User: The target is flagellar FliJ protein from a Syntrophomonadaceae bacterium.

Target sequence: MNRFKFRLQTPYDLASWREKQAKQELREKQMVYDREEECLNEKLAGMRSLIDEERSLQGKNVSIDNMVMLKELQNLSKAVVQLQTEVVKQALTELEESRHELKEVSREKKSMEKLRERRYARYLYECQWREQSAIDEAAVTGFWRKHNGST

Starting binder sequence: EKREKVREALDLLDEVLEAGDSRRAKRLKRKLEELRKVLDDDDDDEAGEAAMIAFMVDIMVELFEMIASEGGKGNKEIRSAFRSAIRILAEMI

The two are predicted to dock like this:
Amino acid sequence: MNRFKFRLQTPYDLASWREKQAKQELREKQMVYDREEECLNEKLAGMRSLIDEERSLQGKNVSIDNMVMLKELQNLSKAVVQLQTEVVKQALTELEESRHELKEVSREKKSMEKLRERRYARYLYECQWREQSAIDEAAVTGFWRKHNGST
Amino acid sequence: EKREKVREALDLLDEVLEAGDSRRAKRLKRKLEELRKVLDDDDDDEAGEAAMIAFMVDIMVELFEMIASEGGKGNKEIRSAFRSAIRILAEMI
């Protein structure tokens, strides 16, 4: 009934938990980056739409007021693209940091896994050795009973 | 700060679109309501600000398309609210 006992089980569990947390963090940062990049593409498409609107108005008798409003809206749209570009850059930076963190914690977990494997292999070898010794002792005892048990 | 400026612009547009019953006006009202819920969420990180501004500008684009489709003779109240909202948003940026 002797079970294998890994003396570093708590550090091993901690390394496993850290890797799980880092994987979750990476998924979240990847989702954020993908969403923000898609949002940027939508804003760029919106800006192209405003440029097309301006072309559609060229050569027509449109009010100066409408052209001023369109130009101001184009300026706002450009500012939105600039702001969203910075958001995407920040999201990418955070994603890259999460990738690096996962790499580091995975390396740590792998080291603990290799140590655990070595200790388990040693434990199994020791169990084999004890079993063989018990077999050898039983054979010696049986020999003595056969030769000494009669008178 | 910037949340207050967006809210101010939103209030201007909400007021002038209240009476509209066109399909486009109703869609704009829904978008304004969605933005108001975001503003009330009280999240003030920088990414949240960029998203709020972007959302507001999208509303402004659709509103301009509505105004332009009327050939320059749109509702004076709507045009005035549009120009005031642009001024508020431009000052914020």

Advisor: All structures and binding effects here are computed predictions, not measurements.

User: The binder's Arg83 forms a salt bridge with target Asp65 and rests against target Met69. What's the likely effect of p.Arg83Ile?

Advisor: Likely a large loss in binding. The mutant has no reliable predicted placement on the target. Isoleucine cannot pair with an aspartate, so the missing charge is a plausible cause.

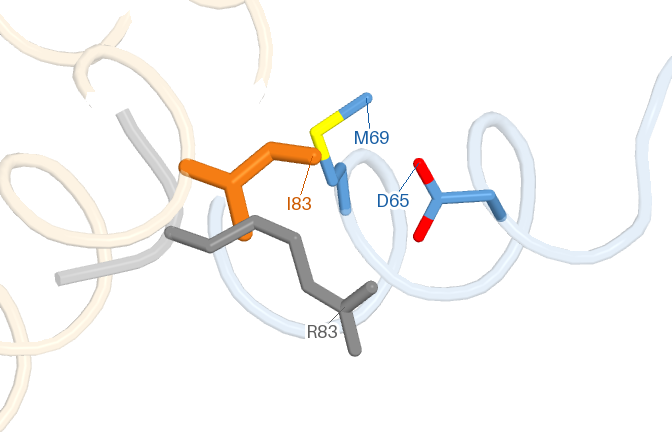
Close-up of p.Arg83Ile laid onto the parent's pose, with the old side chain gray, the new one orange, and target Asp65 and Met69 blue. In every panel, a dashed line is a polar contact in that particular model; the text counts only contacts that most of the models share.

User: If we introduced p.Arg83Lys at that same contact with Asp65 and Met69, should we expect the binder to improve?

Advisor: Yes, improvement is expected, and this becomes the parent sequence. Lysine keeps both interactions, offering a positive tip and a hydrocarbon stem. The contacts don't explain its advantage over arginine.

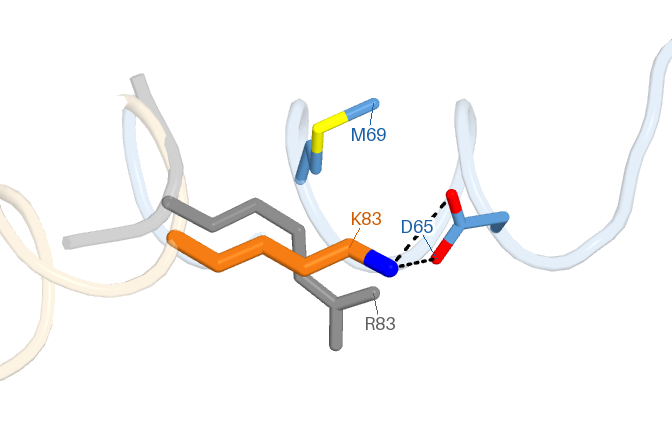
Close-up of p.Arg83Lys with target Asp65 and Met69.

User: Binder Met60 grazes target Leu73, binder Arg79 bonds with target Asp65 and Asn66, and binder Ile93 lies against target Ala79. After p.Met60Phe/p.Arg79Lys/p.Ile93Met, how well does it bind?

Advisor: Probably far less well than before, with no dependable binding arrangement. Lysine may not reproduce arginine's paired salt bridge and hydrogen bond, but no single edit can be blamed.

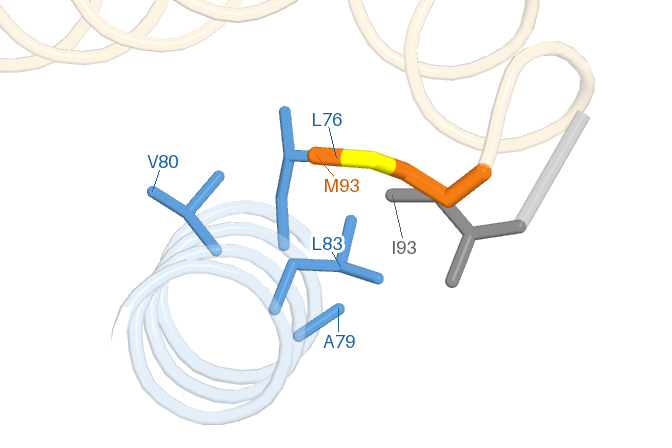
Close-up of p.Ile93Met with target Leu76, Ala79, Val80 and Leu83.

User: Binder Lys31 has no lasting target contact, Met60 grazes target Leu73, and Lys83 pairs with target Asp65. If the p.Lys31Arg/p.Met60Ala/p.Lys83Gln mutant were made, would it lose grip?

Advisor: Yes, its predicted grip would loosen greatly. Arg31 stays off the interface and Ala60 still skims Leu73, but Gln83 loses the salt bridge and only brushes target Met69. Binder Ile86 also leaves Leu73. This fits a need for positive charge at binder position 83, though the other edits may contribute.

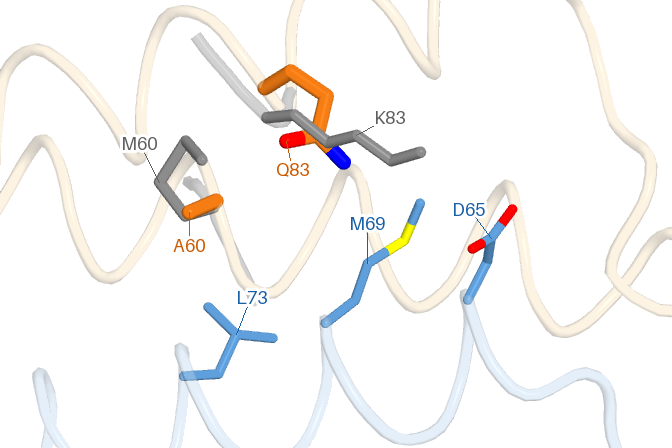
Close-up of p.Lys83Gln and p.Met60Ala with target Asp65, Met69 and Leu73.

User: Binder Phe64 sits against target Glu53, Asn66, Met69, Leu70 and Leu73. Binder Ala50 lightly touches target Leu83, Gln84 and Val87, and binder Ile67 grazes Asn66 and Met69. Gain, loss or no change from p.Ala50Val/p.Phe64Leu/p.Ile67Phe?

Advisor: A large predicted loss, leaving the binder's placement uncertain. Leucine may cover this broad, mostly greasy patch less well than an aromatic ring, although that edit isn't tested alone.

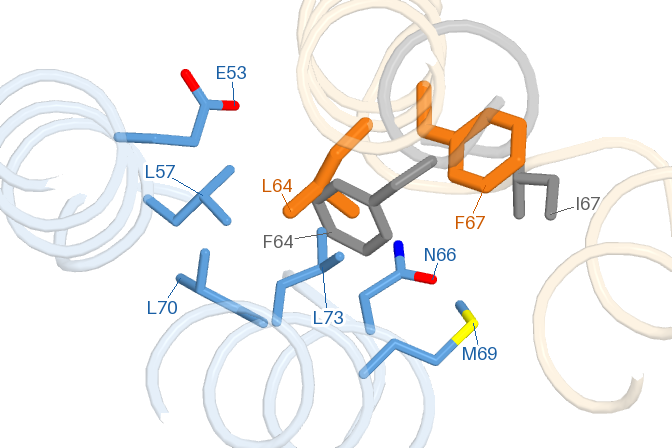
Close-up of p.Phe64Leu and p.Ile67Phe with target Glu53, Leu57, Asn66, Met69, Leu70 and Leu73.

User: Binder Ala54, in the third helix, nestles against target Lys43. What verdict would you give p.Ala54Arg?

Advisor: Unfavourable; predicted binding goes down. The arginine instead contacts target Val80 and hydrogen-bonds to target Gln84, while binder Ile53 loses target Leu83 and binder Phe64 loses target Asn66. The long side chain seems to shift the helix at a cost the new bond doesn't repay.

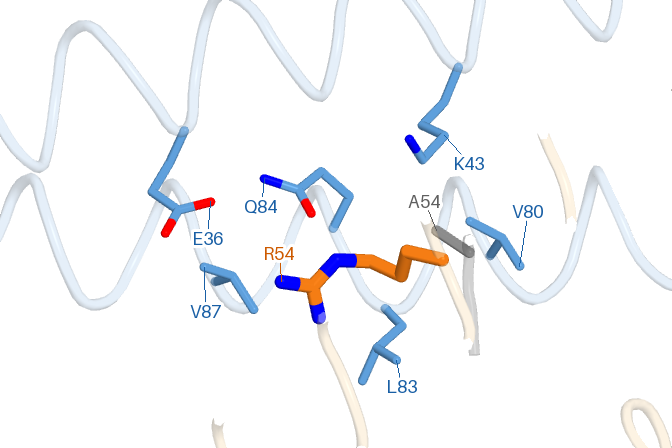
Close-up of p.Ala54Arg with target Glu36, Lys43, Val80, Leu83, Gln84 and Val87.

User: Binder Ala68 only just reaches target Asn66. What's the likely effect of p.Ala68Gln?

Advisor: Likely a gain in binding, making this the parent sequence. Gln68 merely brushes target Glu53 and Leu57, but binder Ala47, Ala50 and Ile93 now settle against target Val87, Leu83 and Leu76, respectively. The benefit may come from better overall seating.

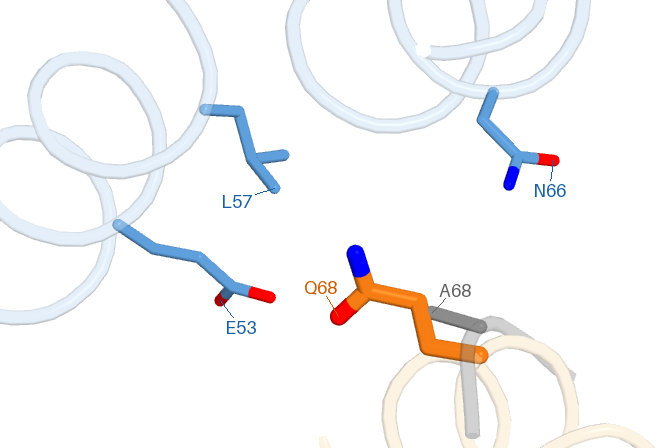
Close-up of p.Ala68Gln with target Glu53, Leu57 and Asn66.

User: Binder Ala50 now rests on target Leu83. If we introduced p.Ala50Lys, should we expect improvement?

Advisor: No, expect a steep decline. Lysine hardly reaches Leu83, and binder Ala47 and Ile53 lose their hydrophobic contacts. Binder Asp58 also approaches the like-charged target Glu42. A long, charged side chain probably suits this nonpolar patch poorly.

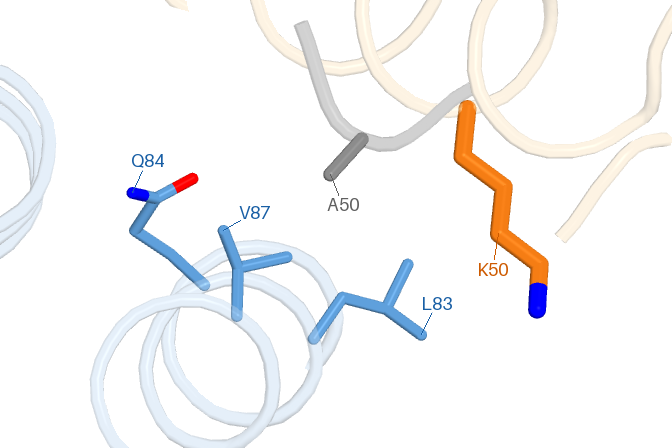
Close-up of p.Ala50Lys with target Leu83, Gln84 and Val87.

User: Binder Leu35, in the second helix, has no regular contact with the target. After p.Leu35Ile, how well does it bind?

Advisor: Probably less well than before. Ile35 also stays off the interface, yet binder Ala47, Ala50 and Ile53 come away from target Val87 and Leu83. Isoleucine branches near the backbone and may disturb the binder's own helices, an indirect effect the contacts cannot confirm.

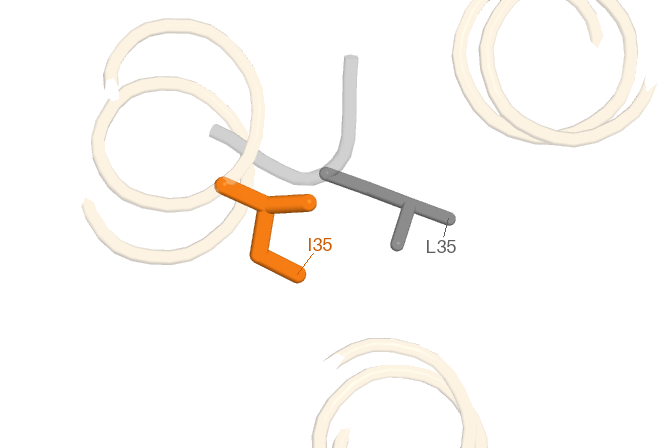
Close-up of p.Leu35Ile, with no target residue near enough to draw.

User: Binder Val61 fits against target Leu50 and Leu73. Would the p.Val61Ile mutant lose grip?

Advisor: Yes, its grip is predicted to loosen. Isoleucine keeps both leucines and adds target Gly46, but the contacts that arrived with binder Gln68 disappear. The extra carbon may prop the helices apart.

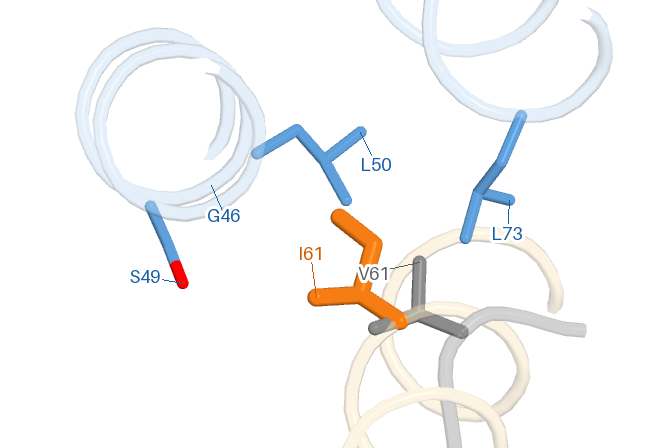
Close-up of p.Val61Ile with target Gly46, Ser49, Leu50 and Leu73.

User: Binder Phe55 doesn't consistently touch the target. Gain, loss or no change from p.Phe55Glu?

Advisor: A predicted loss. Glu55 grazes target Lys43 without forming a salt bridge, and the packing on target Leu83 and Val87 is lost. The ring may help support the binder's fold.

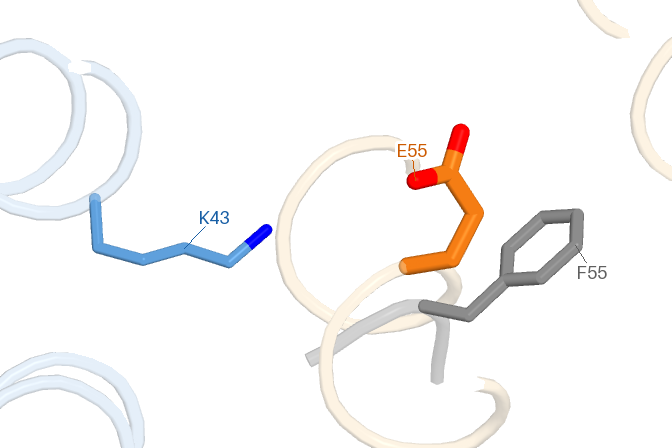
Close-up of p.Phe55Glu with target Lys43.

User: Binder Ile67 lightly touches target Met69. What verdict would you give p.Ile67Val?

Advisor: Unfavourable; computed binding goes down. The shorter valine no longer reaches Met69, and the distant packing on target Leu83 and Val87 goes too. So light a contact hardly explains this, so isoleucine may also brace the binder.

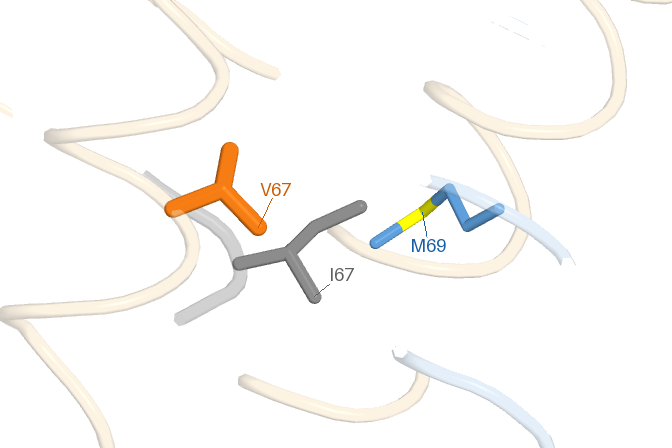
Close-up of p.Ile67Val with target Met69.

User: Binder Phe82, in the fourth helix, leans on target Met69 and Leu73. What's the likely effect of p.Phe82Tyr?

Advisor: Likely no real change, so the parent sequence stays. Tyrosine keeps Met69 and hydrogen-bonds to its backbone, but gives up Leu73. The polar gain and hydrophobic loss may cancel.

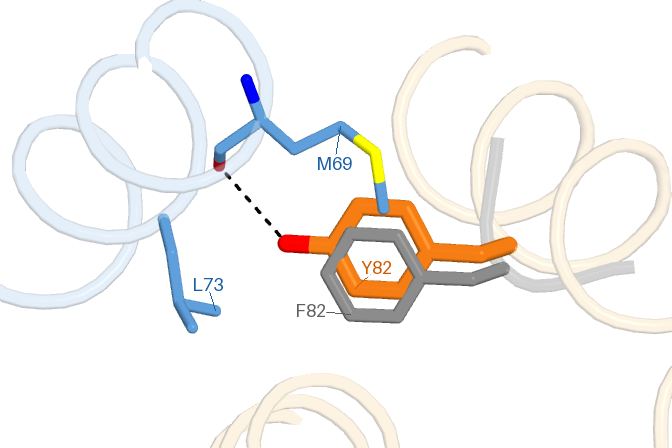
Close-up of p.Phe82Tyr with target Met69 and Leu73.

User: Binder Ile53 presses against target Leu83. If we introduced p.Ile53Val, should we expect improvement?

Advisor: No, expect a large decline. Valine only skims target Val80, while binder Ala47, Ala50 and Phe82 lose contacts with target Val87, Leu83 and Leu73. Isoleucine's extra length probably helps seat this helix.

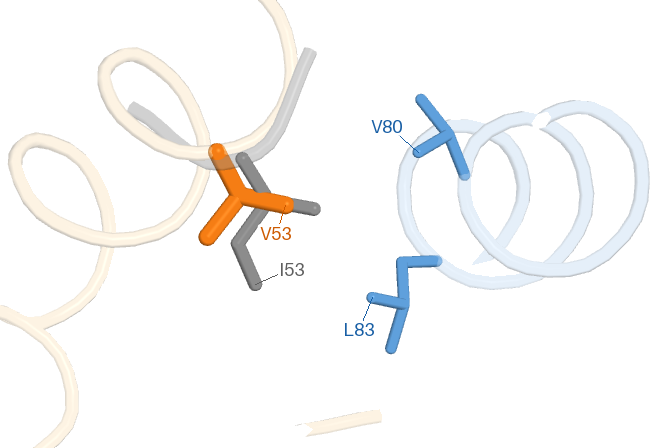
Close-up of p.Ile53Val with target Val80 and Leu83.

User: Binder Leu89 lies against target Leu76. After p.Leu89Trp, how well does it bind?

Advisor: Probably much less well than before. Tryptophan finds no stable target contact, binder Asp58 loses its salt bridge with target Lys43, and binder Ala47 and Ala50 lose their packing. The double ring is presumably too bulky here.

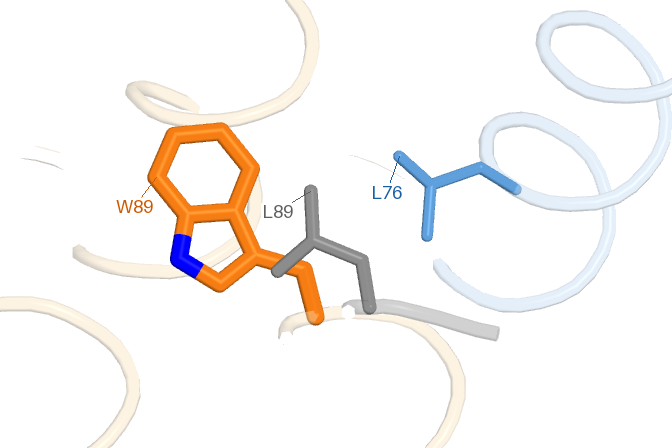
Close-up of p.Leu89Trp with target Leu76.

User: Binder Ala50 rests on target Leu83, Ala90 grazes target Leu76, and Ile93 contacts target Leu76 and Ala79. Would the p.Ala50Val/p.Ala90Lys/p.Ile93Met mutant lose grip?

Advisor: No, its predicted grip would tighten, and it becomes the parent sequence. Val50 covers target Leu83, Gln84 and Val87, though binder Ile53 leaves Leu83. Lys90 forms a salt bridge with target Glu72, and Met93 keeps isoleucine's partners. Broader packing and the new charge pair could both help, but the credit can't be divided. Val50 and Met93 each appeared in a poorly performing combination earlier, so such results needn't condemn every edit involved.

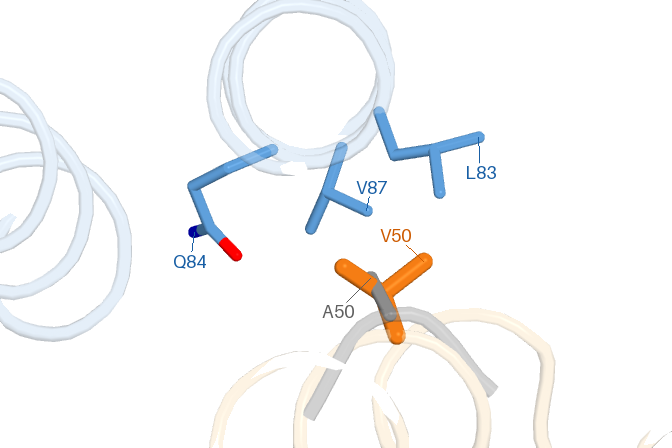
Close-up of p.Ala50Val with target Leu83, Gln84 and Val87.

User: Which design is best overall?

Advisor: The one carrying p.Ala50Val/p.Ala68Gln/p.Arg83Lys/p.Ala90Lys/p.Ile93Met, predicted to bind far better than the start, with a confidently modelled interface.

Final sequence: EKREKVREALDLLDEVLEAGDSRRAKRLKRKLEELRKVLDDDDDDEAGEVAMIAFMVDIMVELFEMIQSEGGKGNKEIRSAFKSAIRILKEMM

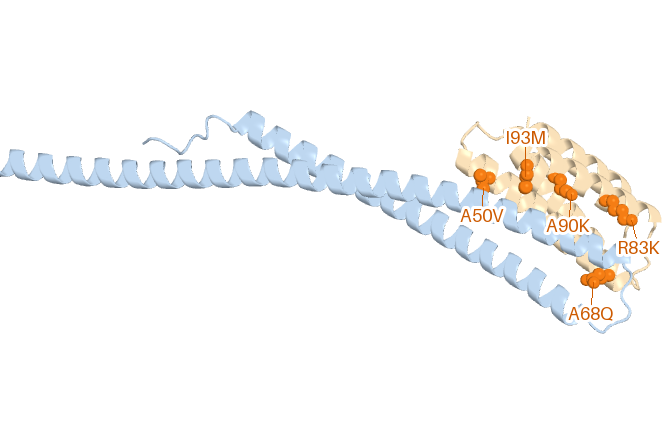
The whole final complex, with the target pale blue, the binder pale orange, and side chains that differ from the start as orange spheres.

User: What does this target want from a binder?

Advisor: The predictions favour two helices laying closely fitted nonpolar side chains along target Leu50, Met69, Leu73, Leu76, Val80, Leu83 and Val87. On the binder, that means small residues at 47, 50 and 54, valine at 57 and 61, aromatic rings at 64 and 82, and medium-sized hydrophobic residues at 86, 89 and 93.

They also favour complementary charges around that strip: binder Arg79 and Lys83 for target Asp65, Lys90 for target Glu72, and Asp58 for target Lys43. Binder Gln68 seems to help the seating.

They argue against removing the charge at binder position 83, placing long charged residues at 50 or 54, enlarging 61 or 89, or shortening 53 or 67. Binder Leu35 and Phe55 also appear worth keeping, despite making no lasting contact with the target.